# Interface mutations in a nanobody against chloroplastic 6-phosphogluconolactonase 3

The target is chloroplastic 6-phosphogluconolactonase 3 from Pentapetalae, or possibly one domain of it: MLVGMGPDGHIASLFPGHPLLKENQKWVAHITDSPKPPPERITFTFPVINSSAYIALVVCGAGKASVVQAALGTNRNSEVFPVQMVSPEGELRWFLDKDAASKL

The starting binder is a nanobody (VHH) of 119 residues: QVKLQESGGGLVQPGESLTLSCAVSVRVSSLFDAGWYRQAPGKQREMVASIDGEGRTSYLDSVKGRFTVSRDNTKNTVKLQMNSLKPEDTAIYYCNAILRRGYIVTVYWGQGTQVTVSS

The two are predicted to dock like this:
């Protein structure tokens, strides 16, 4: 599975602080209050995402650097971004450019 | 290829202790980081404890003083000592390892071990 990440650490349409982060039964869910347009979306949930054998995260740009450091560095805070909840059965690889990795 | 194998989960009474162990099959440098996460039914996964390649640790506030993460680089194991266990600590506990090679970062997860603290 190839997945991008937003500057807020969201993946798919699973946004920080959203109740869908806790979904553990449905494979696909509807969201009506997305903080990014459009407000109505459908999304895979973590049960489906984390059932993958392999996930590749492609993350580019300096706007991602703070979340990359929070996810891949030593934990500084109890706050967990959605991207940090990604845990496939096999491998998770992050492919970063120089700017996205600038705070590592 | 890196493999993580968790052990030490089980059923205990409140106030008891458990030690979780994560055997890490590592063929690369000592720069890998490790962590323990947990997920209870109906809740988000949360980081419980982390330890970096230099031995620096971090903890979830609700477990500070009760849980201790440690690593033995000679045995390639990461342990979580859990003391004064509470029913709220009931969850599946997962270990992970983070390996960095330039701009490619690989994250490995274990399969999880159940910890149940019965009242």
């Amino acid at each position: 599975m190839l997945v991008g990440m937003g500057p807020d650490g969201h993946i798919a349409s699973l946004f920080p602080g959203h109740p869908l982060l806790k979904e553990n039964q449905k494979w696909v869910a509807h969201i009506t209050d997305s903080p990014k347009p459009p407000p109505e979306r459908i999304t895979f949930t973590f049960p489906v995402i984390n059932s993958s054998a392999y996930i590749a995260l492609v993350v580019c740009g300096a706007g991602k650097a703070s979340v990359v450091q929070a996810a891949l560095g030593t934990n500084r805070n109890s706050e967990v971004f959605p991207v940090q909840m990604v845990s496939p059965e096999g491998e998770l690889r992050w492919f970063l450019d120089k700017d996205a990795a600038s705070k590592l | 290829q890196v493999k993580l194998q968790e052990s030490g989960g089980g059923l205990v009474q409140p106030g008891e202790s458990l030690t979780l162990s994560c055997a890490v099959s590592v063929r690369v440098s000592s720069l890998f980081d490790a962590g323990w996460y947990r997920q209870a039914p109906g809740k988000q996964r949360e980081m419980v404890a982390s330890i970096d390649g230099e031995g620096r640790t971090s903890y979830l506030d609700s477990v500070k003083g009760r849980f201790t993460v440690s690593r033995d680089n000679t045995k390639n194991t990461v342990k979580l000592q859990m003391n004064s266990l509470k029913p709220e600590d009931t969850a599946i506990y997962y270990c992970n390892a983070i390996l960095r090679r330039g701009y490619i970062v690989t994250v490995y997860w274990g399969q999880g071990t159940q910890v149940t603290v019965s009242s």

Residues are numbered sequentially along each chain, without an antibody numbering scheme. All structures and changes in binding are computed, and none has been confirmed by experiment.

The site centres on a target strand running from Glu91 to Leu96. The binder's CDR3 lies alongside it, with Tyr103, Val105 and Val107 forming backbone hydrogen bonds to target Leu96, Trp94 and Leu92, respectively. Binder Ile98 and Val105 also rest against Leu72 in a target helix. Each round mutates the best design so far, called the reference.

## 1. S58N

Binder Ser58, in CDR2, only grazes target Asn75. Mutating it to asparagine makes no appreciable difference to predicted complex formation. The new amide hydrogen-bonds to Asn75, perhaps merely replacing bonds to water, and the starting design remains the reference.

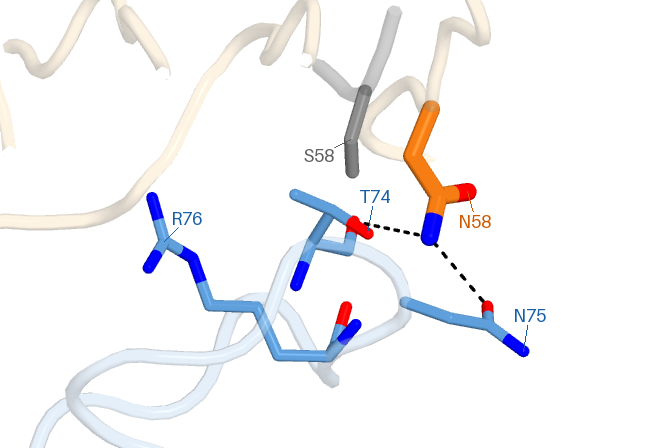
S58N beside target Thr74, Asn75 and Arg76, with the old side chain in gray, the new one in orange and target residues in blue. Here and below, any dashes link polar atoms that lie close in one sampled model; the text counts only contacts that most of the models share.

## 2. D52Y

Asp52, also in CDR2, makes marginal contact with target Thr74. According to the prediction, the D52Y variant binds much as the reference does, and it is not kept. The tyrosine lies against Thr74 and hydrogen-bonds to its backbone, while binder Gln44 leaves target Lys22, so gains and losses may cancel.

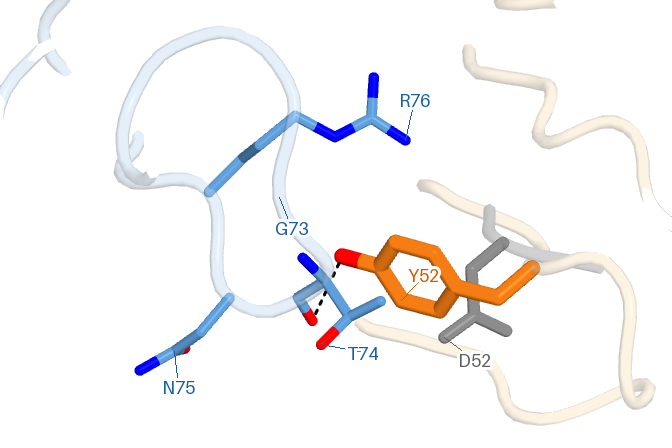
D52Y with target residues Gly73 to Arg76.

## 3. Y108S

In CDR3, Tyr108 rests against target Glu91. The Y108S variant shows a gain in predicted affinity and becomes the reference. Serine scarcely reaches Glu91, binder Gln44 parts from target Lys22, and binder Trp109 loses its hydrogen bond to the backbone of target Val86. These losses do not explain the gain, although a smaller residue might let the loop settle more easily.

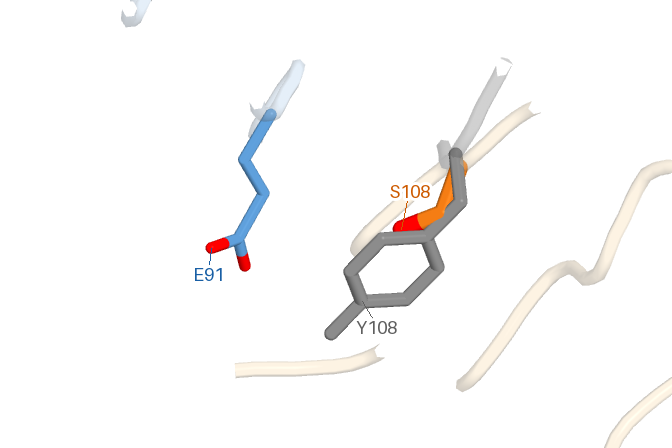
Y108S next to target Glu91.

## 4. V105G and T106D

Binder Val105 contacts target Leu72, and its neighbour Thr106 lies against target Glu91 and Arg93. With glycine and aspartate in their places, the modelled grip is about as tight as before, and the reference stands. Gly105 keeps the backbone bond to target Trp94 but loses Leu72, while Asp106 forms a salt bridge with Arg93. That bridge and new contacts elsewhere, including binder Tyr37 against target Val80, may offset the lost packing.

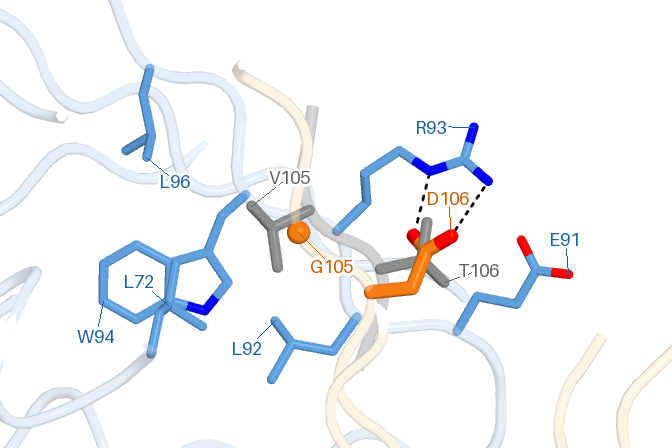
V105G and T106D with target Leu72, Glu91, Arg93 and Trp94.

## 5. T106D

This round isolates the mutation of binder Thr106, which sits against target Glu91 and Arg93. The change is predicted to be neutral for binding and is set aside. The salt bridge to Arg93 forms again, but binder Arg101 now lies near that same positive charge, and binder Ile98 loses target Arg76. Together with the cost of desolvating aspartate, these shifts may absorb any benefit.

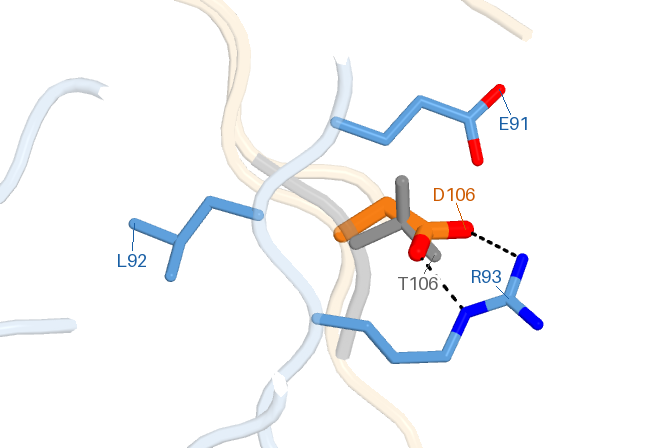
T106D beside target Glu91, Leu92 and Arg93.

## 6. V105E

Glutamate replaces binder Val105, which touches target Leu72 and pairs with the backbone of target Trp94. Computed affinity falls sharply relative to the reference, and the mutation is rejected. The binder can no longer be placed reliably on the target, so its contacts are unknown. A plausible cause is the cost of burying a charge among hydrophobic side chains.

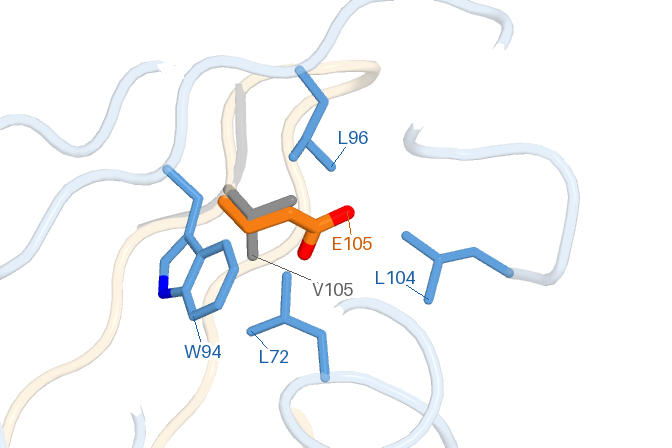
V105E with target Leu72, Trp94, Leu96 and Leu104.

## 7. Y103L

Binder Tyr103 lies across target Leu96, Lys98 and Ala101. Mutation to leucine has little consequence for predicted complex formation, leaving the reference unchanged. Leu103 retains the backbone bond to Leu96 and contacts target Asp97 and Lys98, which suggests that the aromatic ring is dispensable.

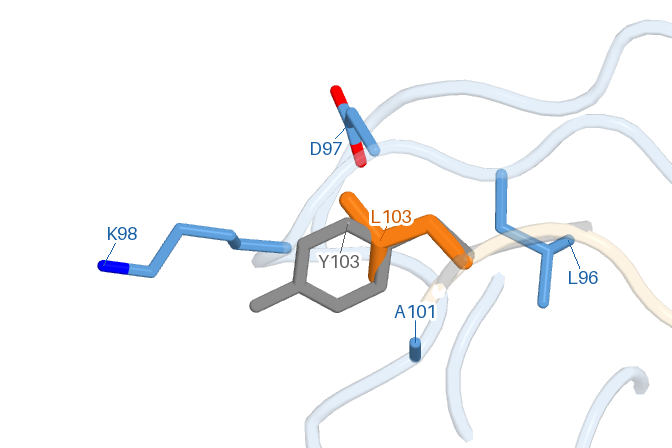
Y103L among target Leu96, Asp97, Lys98 and Ala101.

## 8. Y103L and T106D

Two earlier mutations are combined, at binder Tyr103 (against target Leu96, Lys98 and Ala101) and binder Thr106 (against target Glu91 and Arg93). The variant is predicted to bind about as well as the reference and is not retained. Leu103 holds its backbone bond and Asp106 bridges to Arg93, with no sign that the two neutral changes reinforce each other.

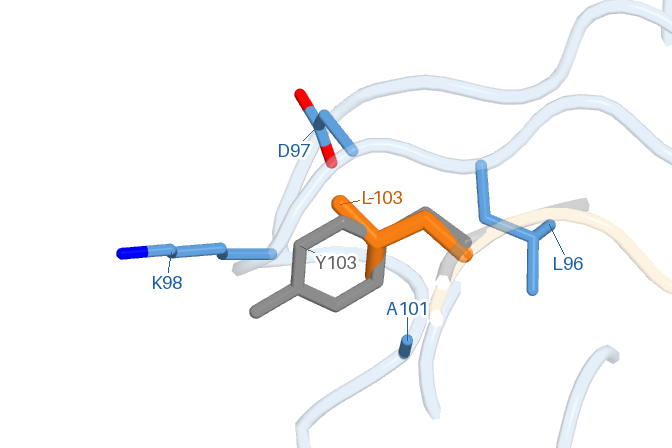
The Y103L mutation of the pair, with target Leu96, Asp97, Lys98 and Ala101.

## 9. Y103N

A small polar amide now replaces the ring of binder Tyr103 that covers target Leu96, Lys98 and Ala101. The variant shows essentially no change in computed affinity, so the reference stays. Asn103 keeps only the packing and backbone bond with Leu96, implying that contact with Lys98 and Ala101 contributes little.

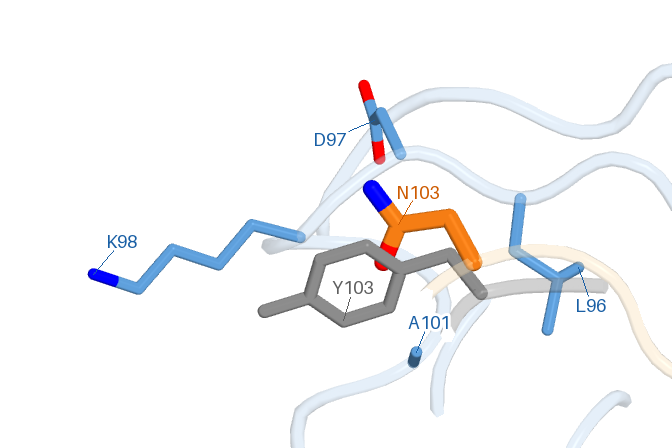
Y103N near target Leu96, Asp97, Lys98 and Ala101.

## 10. G53S

Gly53, in CDR2, has no persistent contact with the target. The G53S variant's predicted grip is neither tighter nor looser, and the mutation is dropped. Serine also fails to engage the target, probably because the position lies outside the interface.

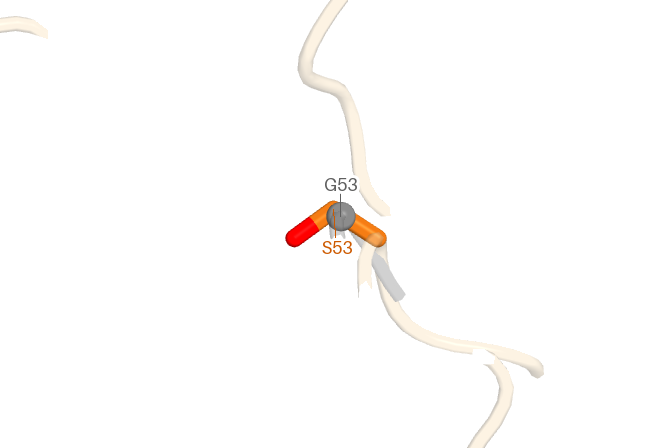
G53S, with no target residue near enough to be drawn.

## 11. R100N

Arg100, in CDR3, leans on target Leu104. Mutation to asparagine is predicted to destabilize binding and is discarded. Asn100 only brushes Leu104, and a new salt bridge between binder Arg45 and target Glu79 apparently does not compensate. A short polar group may suit this environment less well than arginine's long aliphatic stem.

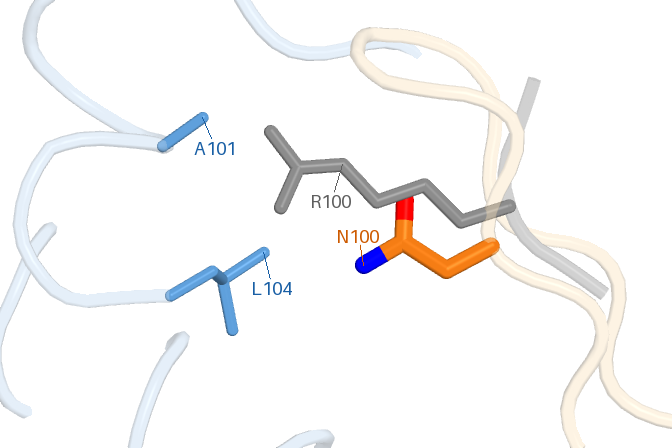
R100N with target Ala101 and Leu104.

## 12. R100L

The same binder arginine, resting on target Leu104, is changed to leucine. Expected affinity roughly matches that of the reference, which is retained. Leu100 makes no lasting target contact, so losing Leu104 cannot alone explain the asparagine result. Here binder Phe32 takes up contact with Leu104 and binder Val105 meets the target's Trp94, possibly making up the difference.

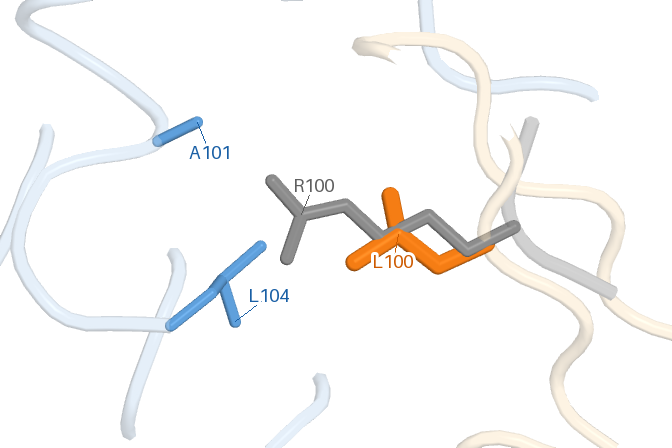
R100L with target Ala101 and Leu104.

## 13. D52W and I98V

Binder Asp52 skims target Thr74, while binder Ile98 lies against target Arg76 in the current reference. Mutating them to tryptophan and valine impairs predicted complex formation, and neither is kept. Trp52 settles on target Gly73 and Thr74, but Val98 has no stable partner. The shortened side chain may be responsible, although the pair does not separate this from the added bulk of tryptophan.

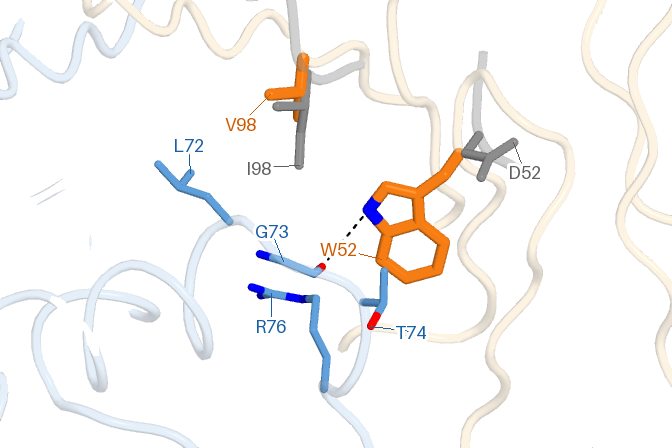
D52W and I98V with target Leu72, Gly73, Thr74 and Arg76.

## 14. S50I

Ser50, in CDR2, is just within reach of target Arg76. According to the prediction, S50I binds much like the reference, and it is not adopted. Isoleucine does pack against Arg76, but this added contact seems too slight to matter.

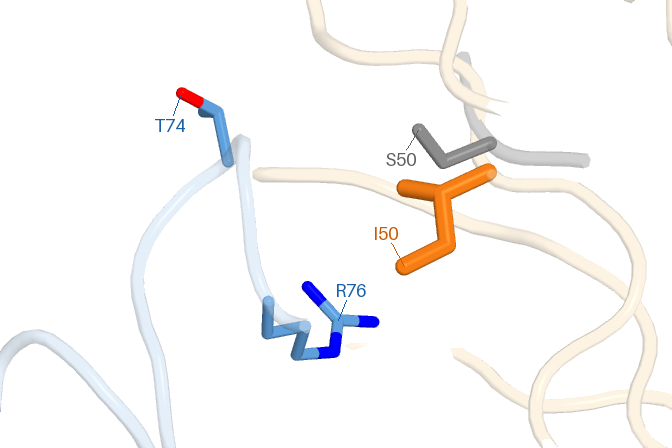
S50I beside target Thr74 and Arg76.

## 15. D33L

Asp33, in CDR1, makes only glancing contact with target Arg76. The D33L variant gains predicted affinity and becomes the reference, carrying Y108S with it. Leu33 packs against target Thr74 and Arg76, and binder Tyr37 and Asn96 both form hydrogen bonds to that arginine. Replacing a poorly engaged charge with a nonpolar surface may help seat Arg76 against the binder.

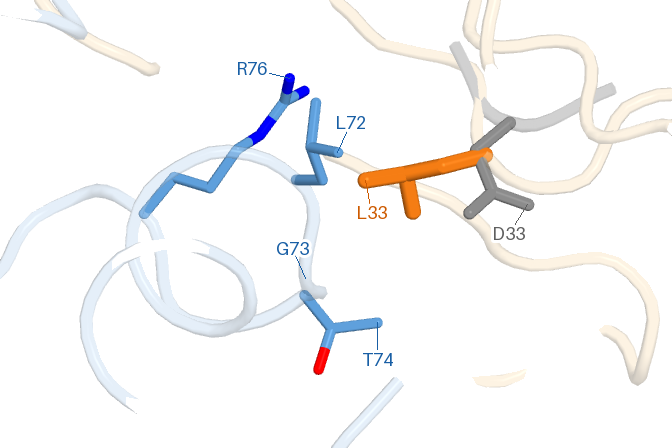
D33L with target Leu72, Gly73, Thr74 and Arg76.

## 16. V107G

Binder Val107 meets target Leu92 through both side-chain packing and a backbone hydrogen bond. With glycine here, the modelled grip is far looser, and the valine is kept. The backbone bond survives in the variant, but the packing disappears. The loss probably reflects both the missing hydrophobic contact and glycine's greater flexibility within a paired strand.

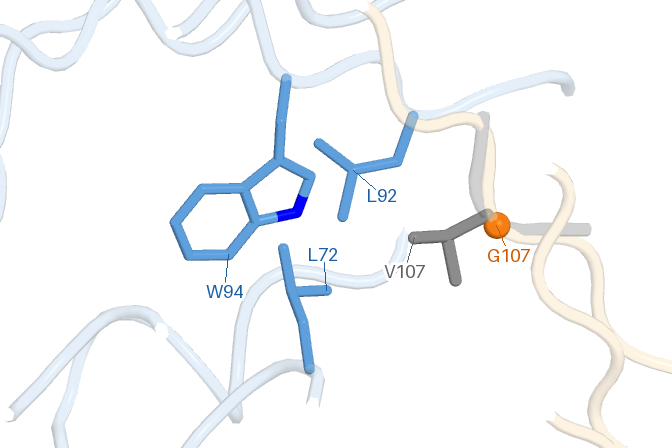
V107G with target Leu72, Leu92 and Trp94.

## 17. V105F and T106D

Binder Val105, against target Leu72, becomes phenylalanine, and binder Thr106, against target Glu91 and Arg93, becomes aspartate. The pair is predicted to stabilize binding and joins the reference. Phe105 keeps the backbone bond to target Trp94 and reaches target Leu72, Leu96 and Leu104, while binder Arg100 gives up Leu104. Asp106 bridges to Arg93. Since T106D alone is neutral on an earlier reference, fuller packing by the ring is the likelier cause, though V105F is not tested separately.

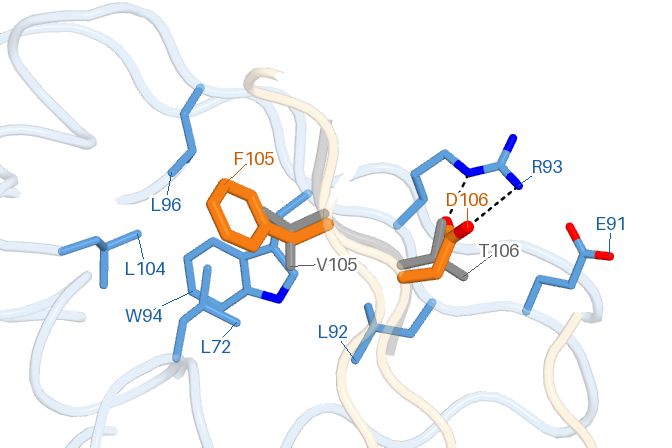
V105F and T106D with target Leu72, Glu91, Arg93, Trp94, Leu96 and Leu104.

## 18. L33S and Y103K

Binder Leu33 now rests on target Gly73, and binder Tyr103 spans target Leu96, Asp97, Lys98 and Ala101. With serine and lysine substituted, computed affinity drops far below that of the reference, and both are rejected. Ser33 hardly reaches target Leu72, and Lys103 keeps only its backbone bond to Leu96. Lost packing at either position could contribute, as could repulsion from Lys98, and the effects cannot be separated.

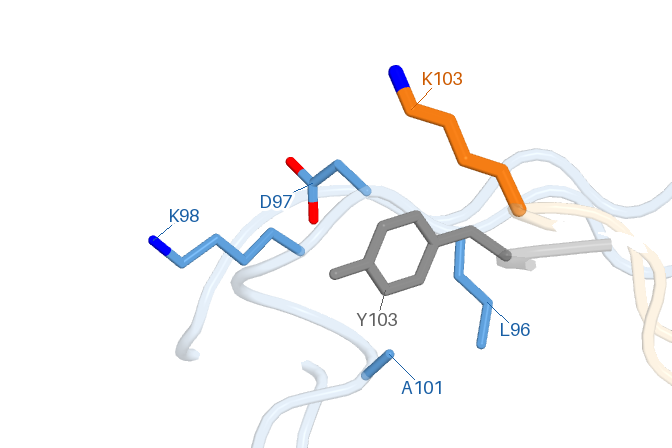
The Y103K mutation of the pair, with target Leu96, Asp97, Lys98 and Ala101.

## The final design and the target's preferences

The best design is the reference established in round 17: QVKLQESGGGLVQPGESLTLSCAVSVRVSSLFLAGWYRQAPGKQREMVASIDGEGRTSYLDSVKGRFTVSRDNTKNTVKLQMNSLKPEDTAIYYCNAILRRGYIFDVSWGQGTQVTVSS

It carries D33L, V105F, T106D and Y108S. Its interface is modelled with confidence, and it is predicted to bind far better than the starting nanobody.

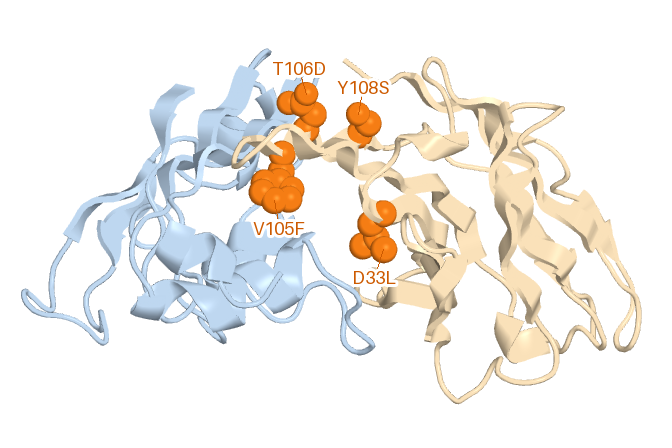
The final complex, with the target in pale blue, the binder in pale orange and side chains that differ from the start as orange spheres.

The predictions favor a CDR3 whose backbone pairs with the target strand through binder positions 103, 105 and 107, supported by hydrophobic side chains. Valine at 107 covers target Leu92, and phenylalanine at 105, introduced with Asp106, reaches the target's cluster of Leu72, Leu96 and Leu104. They also favor leucine over aspartate at binder position 33 and, for unclear reasons, serine over tyrosine at 108.

Other binder positions are more permissive. Position 103 accepts tyrosine, leucine or asparagine, and 100 accepts arginine or leucine. Neither the salt bridge from 106 nor added CDR2 contacts improve predicted binding on their own. The changes to avoid are above all glutamate at 105, glycine at 107 and the combination of L33S with Y103K, followed by asparagine at 100 and the combination of D52W with I98V.